# Nanobody mutations against a TusA family sulfurtransferase

The target is a sulfurtransferase TusA family protein from Thiomicrospira.

Target sequence: MFEVDLRGLVCPMPLIRLKKVLVEQRDVAEFKLLLSDRGALKDVPAFCHQAGLDAEVSKDEETLIIWVKRRQNTIEQDKI

Starting nanobody, numbered sequentially along its chain: QVQLQESGGGLVQAGGSLRLSCAASGRTGGLDLMGWFRQAPGKEREFVATVLWFSGSPVYADFVKGRFTLSRDNAKNMVYLQMNSLKPEDTAVYYCGASLDLEGYNSPSGVDYWGQGTQVTVSS

Backbone model:
Amino acid sequence: MFEVDLRGLVCPMPLIRLKKVLVEQRDVAEFKLLLSDRGALKDVPAFCHQAGLDAEVSKDEETLIIWVKRRQNTIEQDKI
Amino acid sequence: QVQLQESGGGLVQAGGSLRLSCAASGRTGGLDLMGWFRQAPGKEREFVATVLWFSGSPVYADFVKGRFTLSRDNAKNMVYLQMNSLKPEDTAVYYCGASLDLEGYNSPSGVDYWGQGTQVTVSS
């Protein structure tokens, strides 16, 4: 599991940062995104759907959280 | 490859409105961004507005300040720029741009495909 703090970032910066982390951490299967921009609730799941990743929205106290998970045998190098 | 075709430019009085359209054709499945840039004579091309292709979420340059609205018709591979409260300083050639990457979403250097441009002239 890899935690990514994206609080304070607004569209499109959460996705730009997520894409970089996905490339840099290729052997990590699960990412915990910490967010403050509610626009990410639309953008991150939509990106994940297109990229073949699973996204699950949750909340821990006051923090918006999206869990991003790689699908087994479906990760493509050139998709991101 | 992706081909982009703009339309909707013209001459309008200050305070008026115009709606620009851009049609994308070809291999559009890999696009991350589509949107608008502009270039006034003697100036560098600058970011106006782009939309995240997969979600439809727009990003605007600061000078837009609610005057322009970018929208996407996903079924038709179209983006539209509704420009209201136009000012003489909005006079420029407006270019549709598309990118395969989110990096440089607000930079001409990040654009992979350009349209030919459409002239917008705002008279005082």

All structures and changes in binding described here are computed predictions, not measurements.

## Round 1: F54→L

F54→L, in the binder's CDR2, is expected to leave binding about the same. The phenylalanine ring lies against the target's helical residues L15, A46, F47 and Q50, while leucine keeps only Q50. Giving up so much contact at no clear cost suggests that the ring contributes less than its footprint implies. The starting sequence remains the working design.

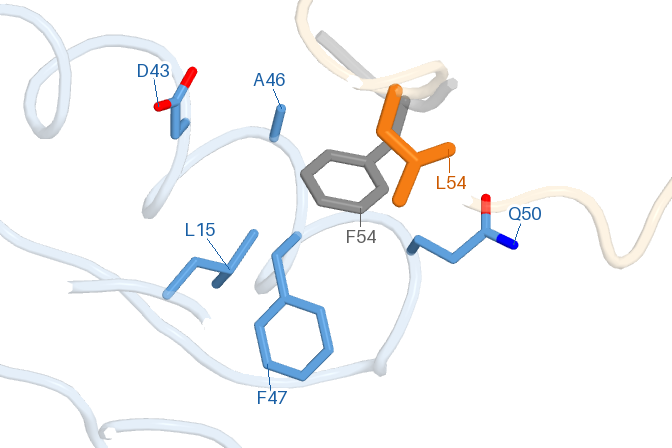
F54→L beside target residues L15, A46, F47 and Q50, with the old side chain in gray, the new one in orange and the target's residues in blue. Only one of the repeated predictions is pictured each time, with dashes for its possible hydrogen bonds; the text counts only contacts that most of the models share.

## Round 2: D32→Y, L52→R, S55→N, L102→F

Together, D32→Y, L52→R, S55→N and L102→F bring a large predicted loss and are discarded. The variant cannot be placed reliably on the target, so its contacts are unknown.

In the working design, D32 of CDR1 forms a salt bridge with the target's K19. In CDR2, L52 rests on the target's C11, P12 and D43, and S55 hydrogen-bonds to D43 and, through a backbone bond, to K42. L102 of CDR3 covers the target's L15 and I16. Lost charge pairing or crowding by larger side chains could be responsible, but no single mutation can be blamed.

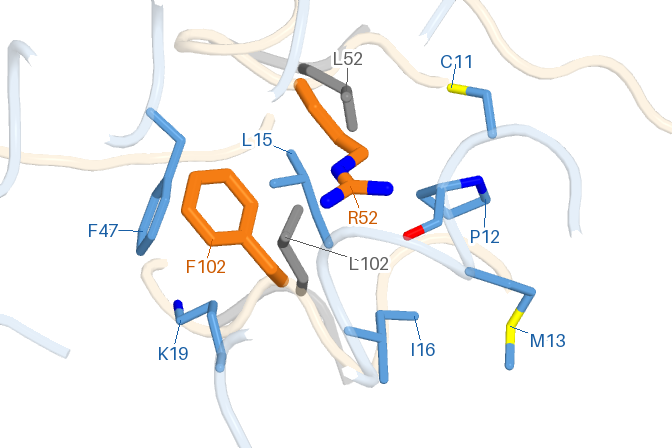
L52→R and L102→F laid onto the earlier design's pose, near target residues C11, P12, L15 and I16.

## Round 3: Y105→W

Y105→W in CDR3 is expected to help, and it enters the working design. Tyrosine touches the target's P12 and I16, whereas tryptophan touches only P12, and the binder's L52 also loses its contact with that proline. The contacts alone do not explain the gain. One possibility is that the broader indole makes a better surface for the proline ring.

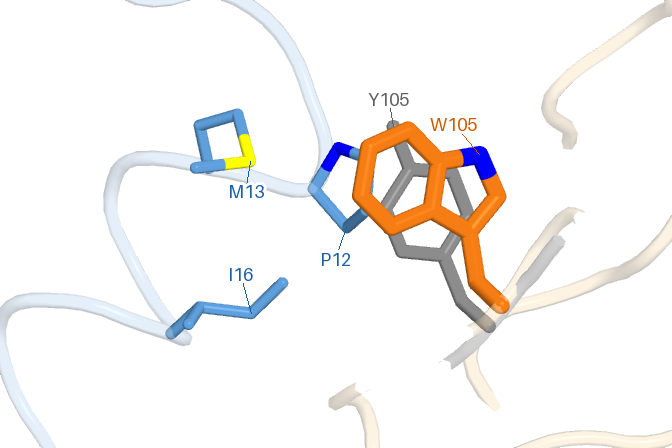
Y105→W next to target residues P12, M13 and I16.

## Round 4: F54→V

A predicted gain follows from F54→V, which is carried forward. Valine keeps the target's A46 and Q50 but no longer reaches L15 or F47. Elsewhere, the binder's L52 regains the target's P12, and a salt bridge between the binder's D101 and the target's K19 is lost. Compact valine may let CDR2 settle differently, though leucine's neutral result shows that removing the ring does not guarantee a gain.

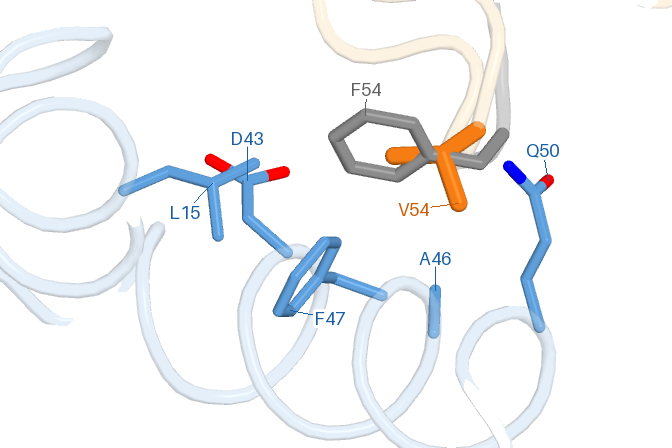
F54→V among target residues L15, A46, F47 and Q50.

## Round 5: V59→A

With V59→A in CDR2, predicted binding hardly moves, so valine stays. It contacts both C11 and P12 in the target's loop, while alanine reaches only C11. The binder's L52 trades P12 for L15, W105 picks up I16, and E103 loses its salt bridge to the target's K20. These shifts may roughly cancel.

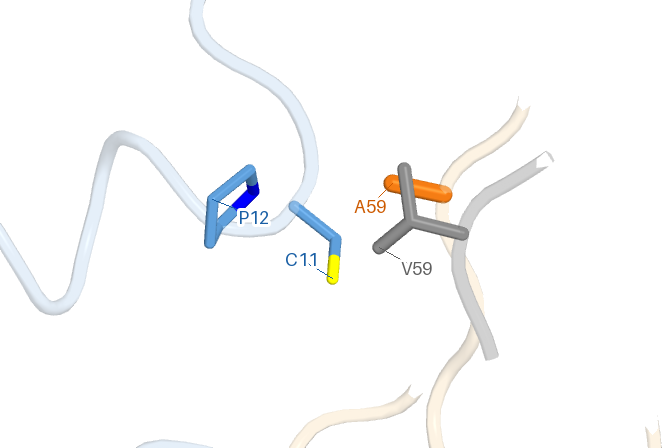
V59→A beside target residues C11 and P12.

## Round 6: V54→I, S57→D, L102→Y, W105→R

The combination of V54→I, S57→D, L102→Y and W105→R is expected to hurt badly and is dropped. No dependable model of the complex emerges. In the working design, S57 of CDR2 hydrogen-bonds to the target's D43, so aspartate there would put two negative charges close together. The set also enlarges the side chains facing the target's A46 and L15, and replaces the aromatic surface on P12 with a charged group. Any of these could contribute.

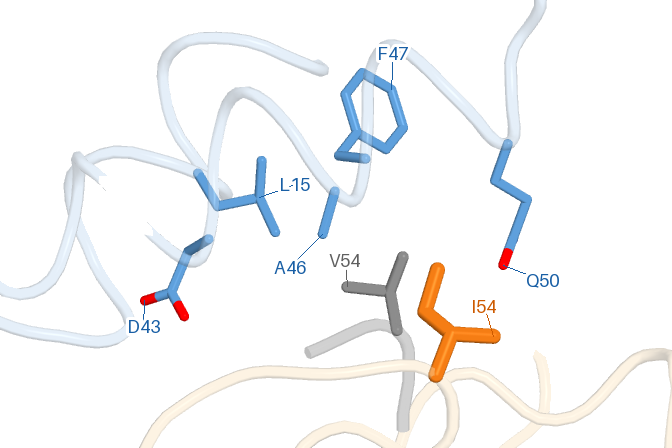
V54→I laid onto the earlier design's pose, near target residues L15, A46, F47 and Q50.

## Round 7: M34→V

M34→V in CDR1 makes no clear predicted difference and is set aside. Neither side chain has a lasting contact with the target, which fits that result. The binder's L52 slips away from the target's P12, apparently at little cost.

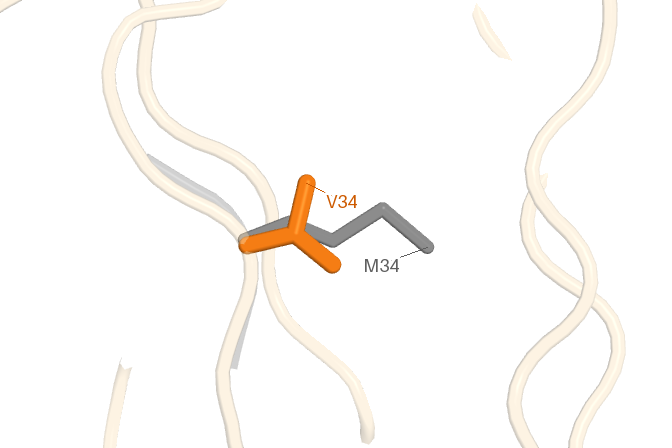
M34→V, with no target residue close enough to be drawn.

## Round 8: S107→E

Predicted binding is also essentially unchanged by S107→E in CDR3, and the working design keeps serine. Neither residue steadily engages the target, so the added negative charge seems to have no partner to attract or repel.

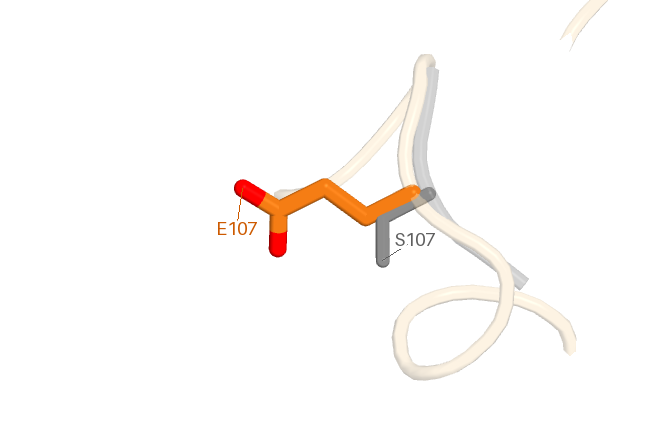
S107→E, with no target residue near enough to show.

## Round 9: S55→G

S55→G produces a large predicted loss and is not kept. Serine sits against the target's helical K42 and D43, with a backbone hydrogen bond to the first and a hydrogen bond to the second. The glycine variant has no trustworthy bound arrangement. Removing the hydroxyl probably costs the bond to D43, and glycine's flexibility may also loosen CDR2.

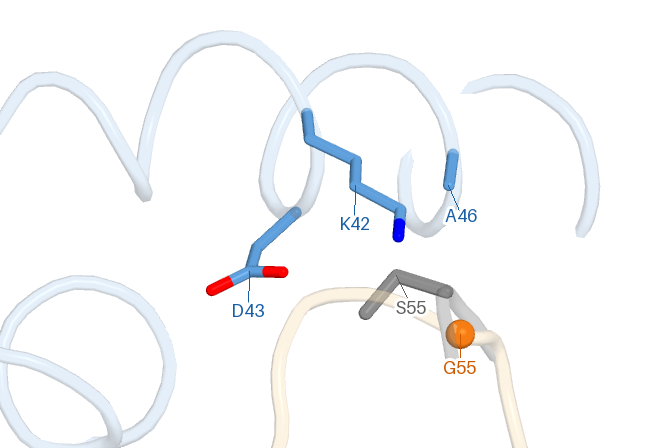
S55→G laid onto the earlier design's pose, beside target residues K42, D43 and A46.

## Round 10: L52→A, S55→F, S57→R, L102→P

L52→A, S55→F, S57→R and L102→P, made together, are expected to hurt severely, and the working design stands. Where this variant would sit is uncertain. Both serines that bond to the target's D43 give way to bulky residues, alanine offers less surface to C11 and P12, and proline constrains the CDR3 backbone opposite L15 and I16. Round 9 makes the loss of S55 a plausible cause, without clearing the other mutations.

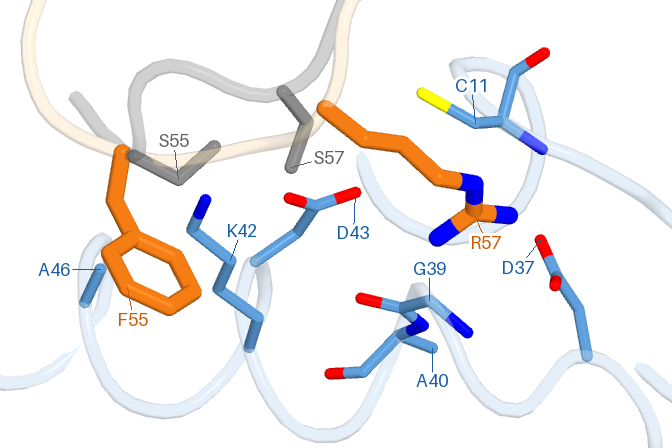
S55→F and S57→R laid onto the earlier design's pose, near target residues G39, K42, D43 and A46.

## Round 11: D32→E, M34→V, V59→A, L102→M

Combining D32→E, M34→V, V59→A and L102→M gives a predicted gain, and all four join the working design. E32 preserves the salt bridge to the target's K19 with a longer side chain. M102 retains the target's L15 and I16 and also reaches K19, as suits a flexible, unbranched residue. A59 touches C11 but not P12, V34 still has no regular target partner, and the binder's L52 gains L15.

M34→V and V59→A are each neutral alone, which points toward the mutations around K19. Neither of those is isolated, however, and the gain may depend on the combination.

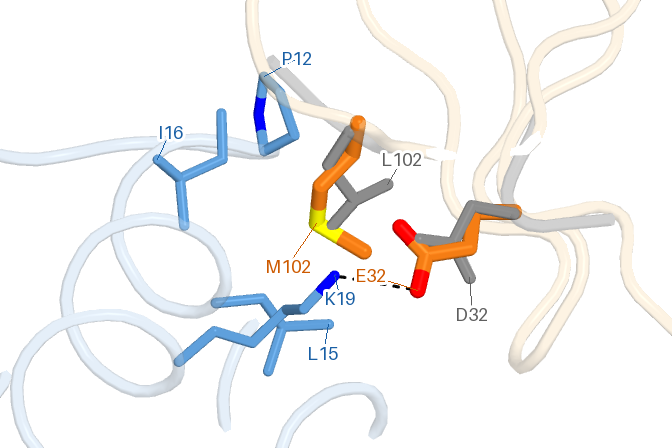
L102→M and D32→E with target residues P12, L15, I16 and K19.

## Round 12: D101→N

No appreciable gain or loss is predicted for D101→N in CDR3, so aspartate remains. By now D101 only grazes the target's K19, and asparagine makes no persistent contact. This charge appears dispensable, perhaps because the binder's E32 already pairs with the lysine.

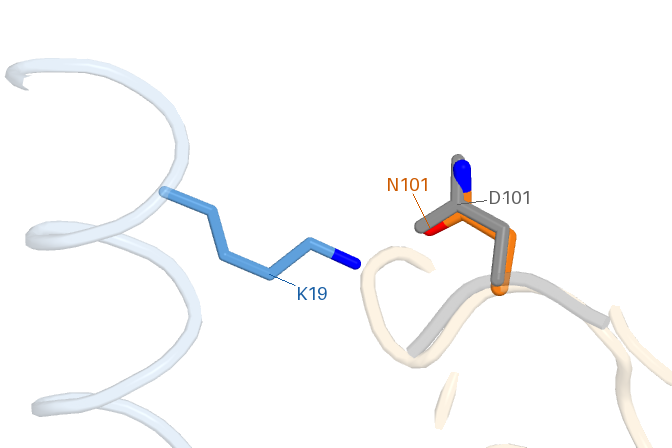
D101→N near target residue K19.

## Round 13: E32→D, V54→F, A59→V, M102→L

Restoring four starting residues through E32→D, V54→F, A59→V and M102→L is expected to hurt, and the reversions are not adopted. D32 still pairs with the target's K19, F54 recovers L15 and F47, and V59 recovers P12. Meanwhile, L102 falls short of K19 and the binder's L52 loses L15. The latter losses may outweigh the recovered packing, but this round cannot separate the effects.

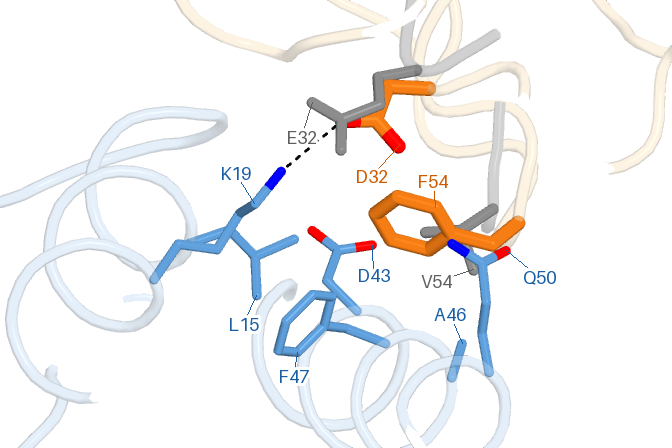
V54→F and E32→D with target residues L15, K19, A46, F47 and Q50.

## Round 14: E32→Q

E32→Q comes out as a predicted loss, so glutamate is retained. The salt bridge to the target's K19 disappears, leaving glutamine only brushing K19 and Q50. Since the two side chains are nearly the same size, the negative charge is very likely what matters.

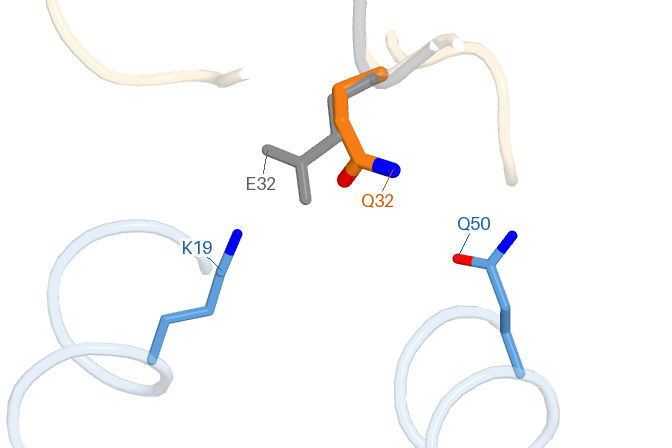
E32→Q beside target residues K19 and Q50.

## Round 15: V54→F

On its own, V54→F leaves predicted binding roughly level, and valine stays. The ring again adds the target's L15 and F47 to A46 and Q50, with no evident benefit. Valine's advantage in round 4 therefore seems to depend on the surrounding sequence, and this reversion alone is unlikely to explain round 13.

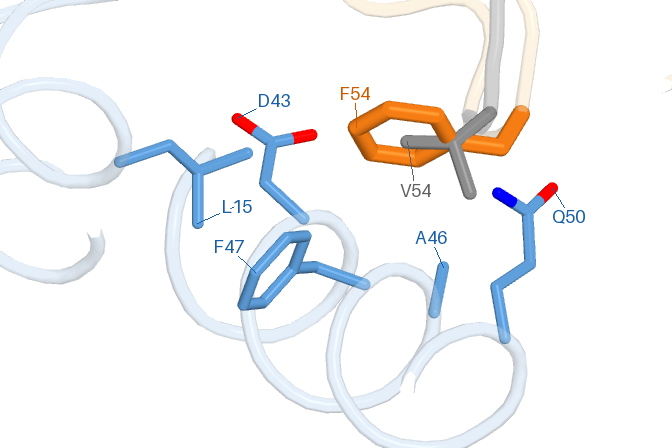
V54→F against target residues L15, A46, F47 and Q50.

## Round 16: S57→G

A large predicted loss accompanies S57→G, which is rejected. Serine hydrogen-bonds to the target's D43, and with glycine the binder's placement becomes unreliable. As at position 55, the missing hydroxyl is a likely cause, possibly compounded by a more mobile loop.

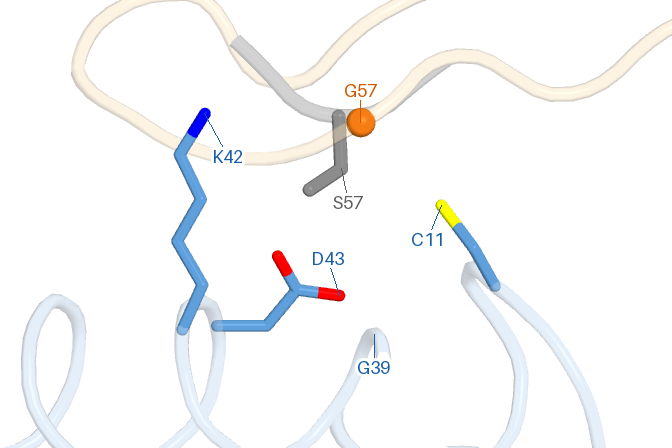
S57→G laid onto the earlier design's pose, near target residues C11, G39, K42 and D43.

## The resulting design

The best design overall comes from round 11 and carries D32→E, M34→V, F54→V, V59→A, L102→M and Y105→W. It is predicted to bind far better than the starting nanobody, and its interface is modelled with confidence.

Final sequence: QVQLQESGGGLVQAGGSLRLSCAASGRTGGLELVGWFRQAPGKEREFVATVLWVSGSPAYADFVKGRFTLSRDNAKNMVYLQMNSLKPEDTAVYYCGASLDMEGWNSPSGVDYWGQGTQVTVSS

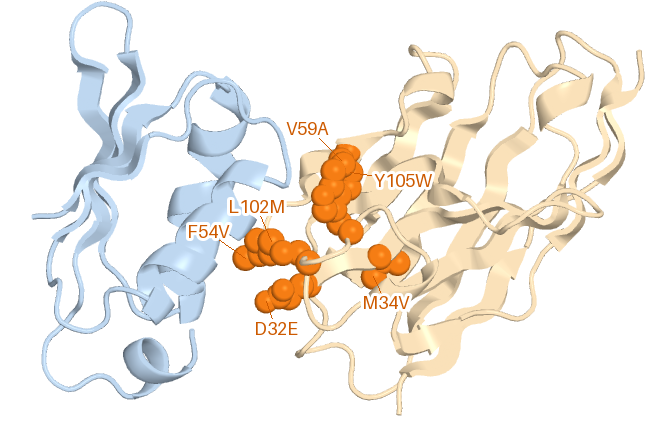
The whole final complex, with the target in pale blue, the binder in pale orange and side chains that differ from the start as orange spheres.

## What this target wants from a binder

The predictions favor small hydrogen-bonding side chains facing the target's K42 and D43, supplied by the binder's S55 and S57. They also favor an acidic residue at binder position 32, opposite the target's K19.

Hydrophobic packing completes the modelled interface. The binder's L52 spans the target's C11, P12, L15 and D43, W105 is preferred to tyrosine on P12, and M102 covers L15, I16 and K19, although its individual benefit is unproven. Valine suffices at binder position 54 and alanine at 59, where larger residues add contacts without a predicted gain. Binder positions 34, 101 and 107 tolerate the substitutions tried.

The predictions argue against replacing either S55 or S57 with glycine, neutralizing position 32, or putting several bulky or charged residues into the contact positions at once.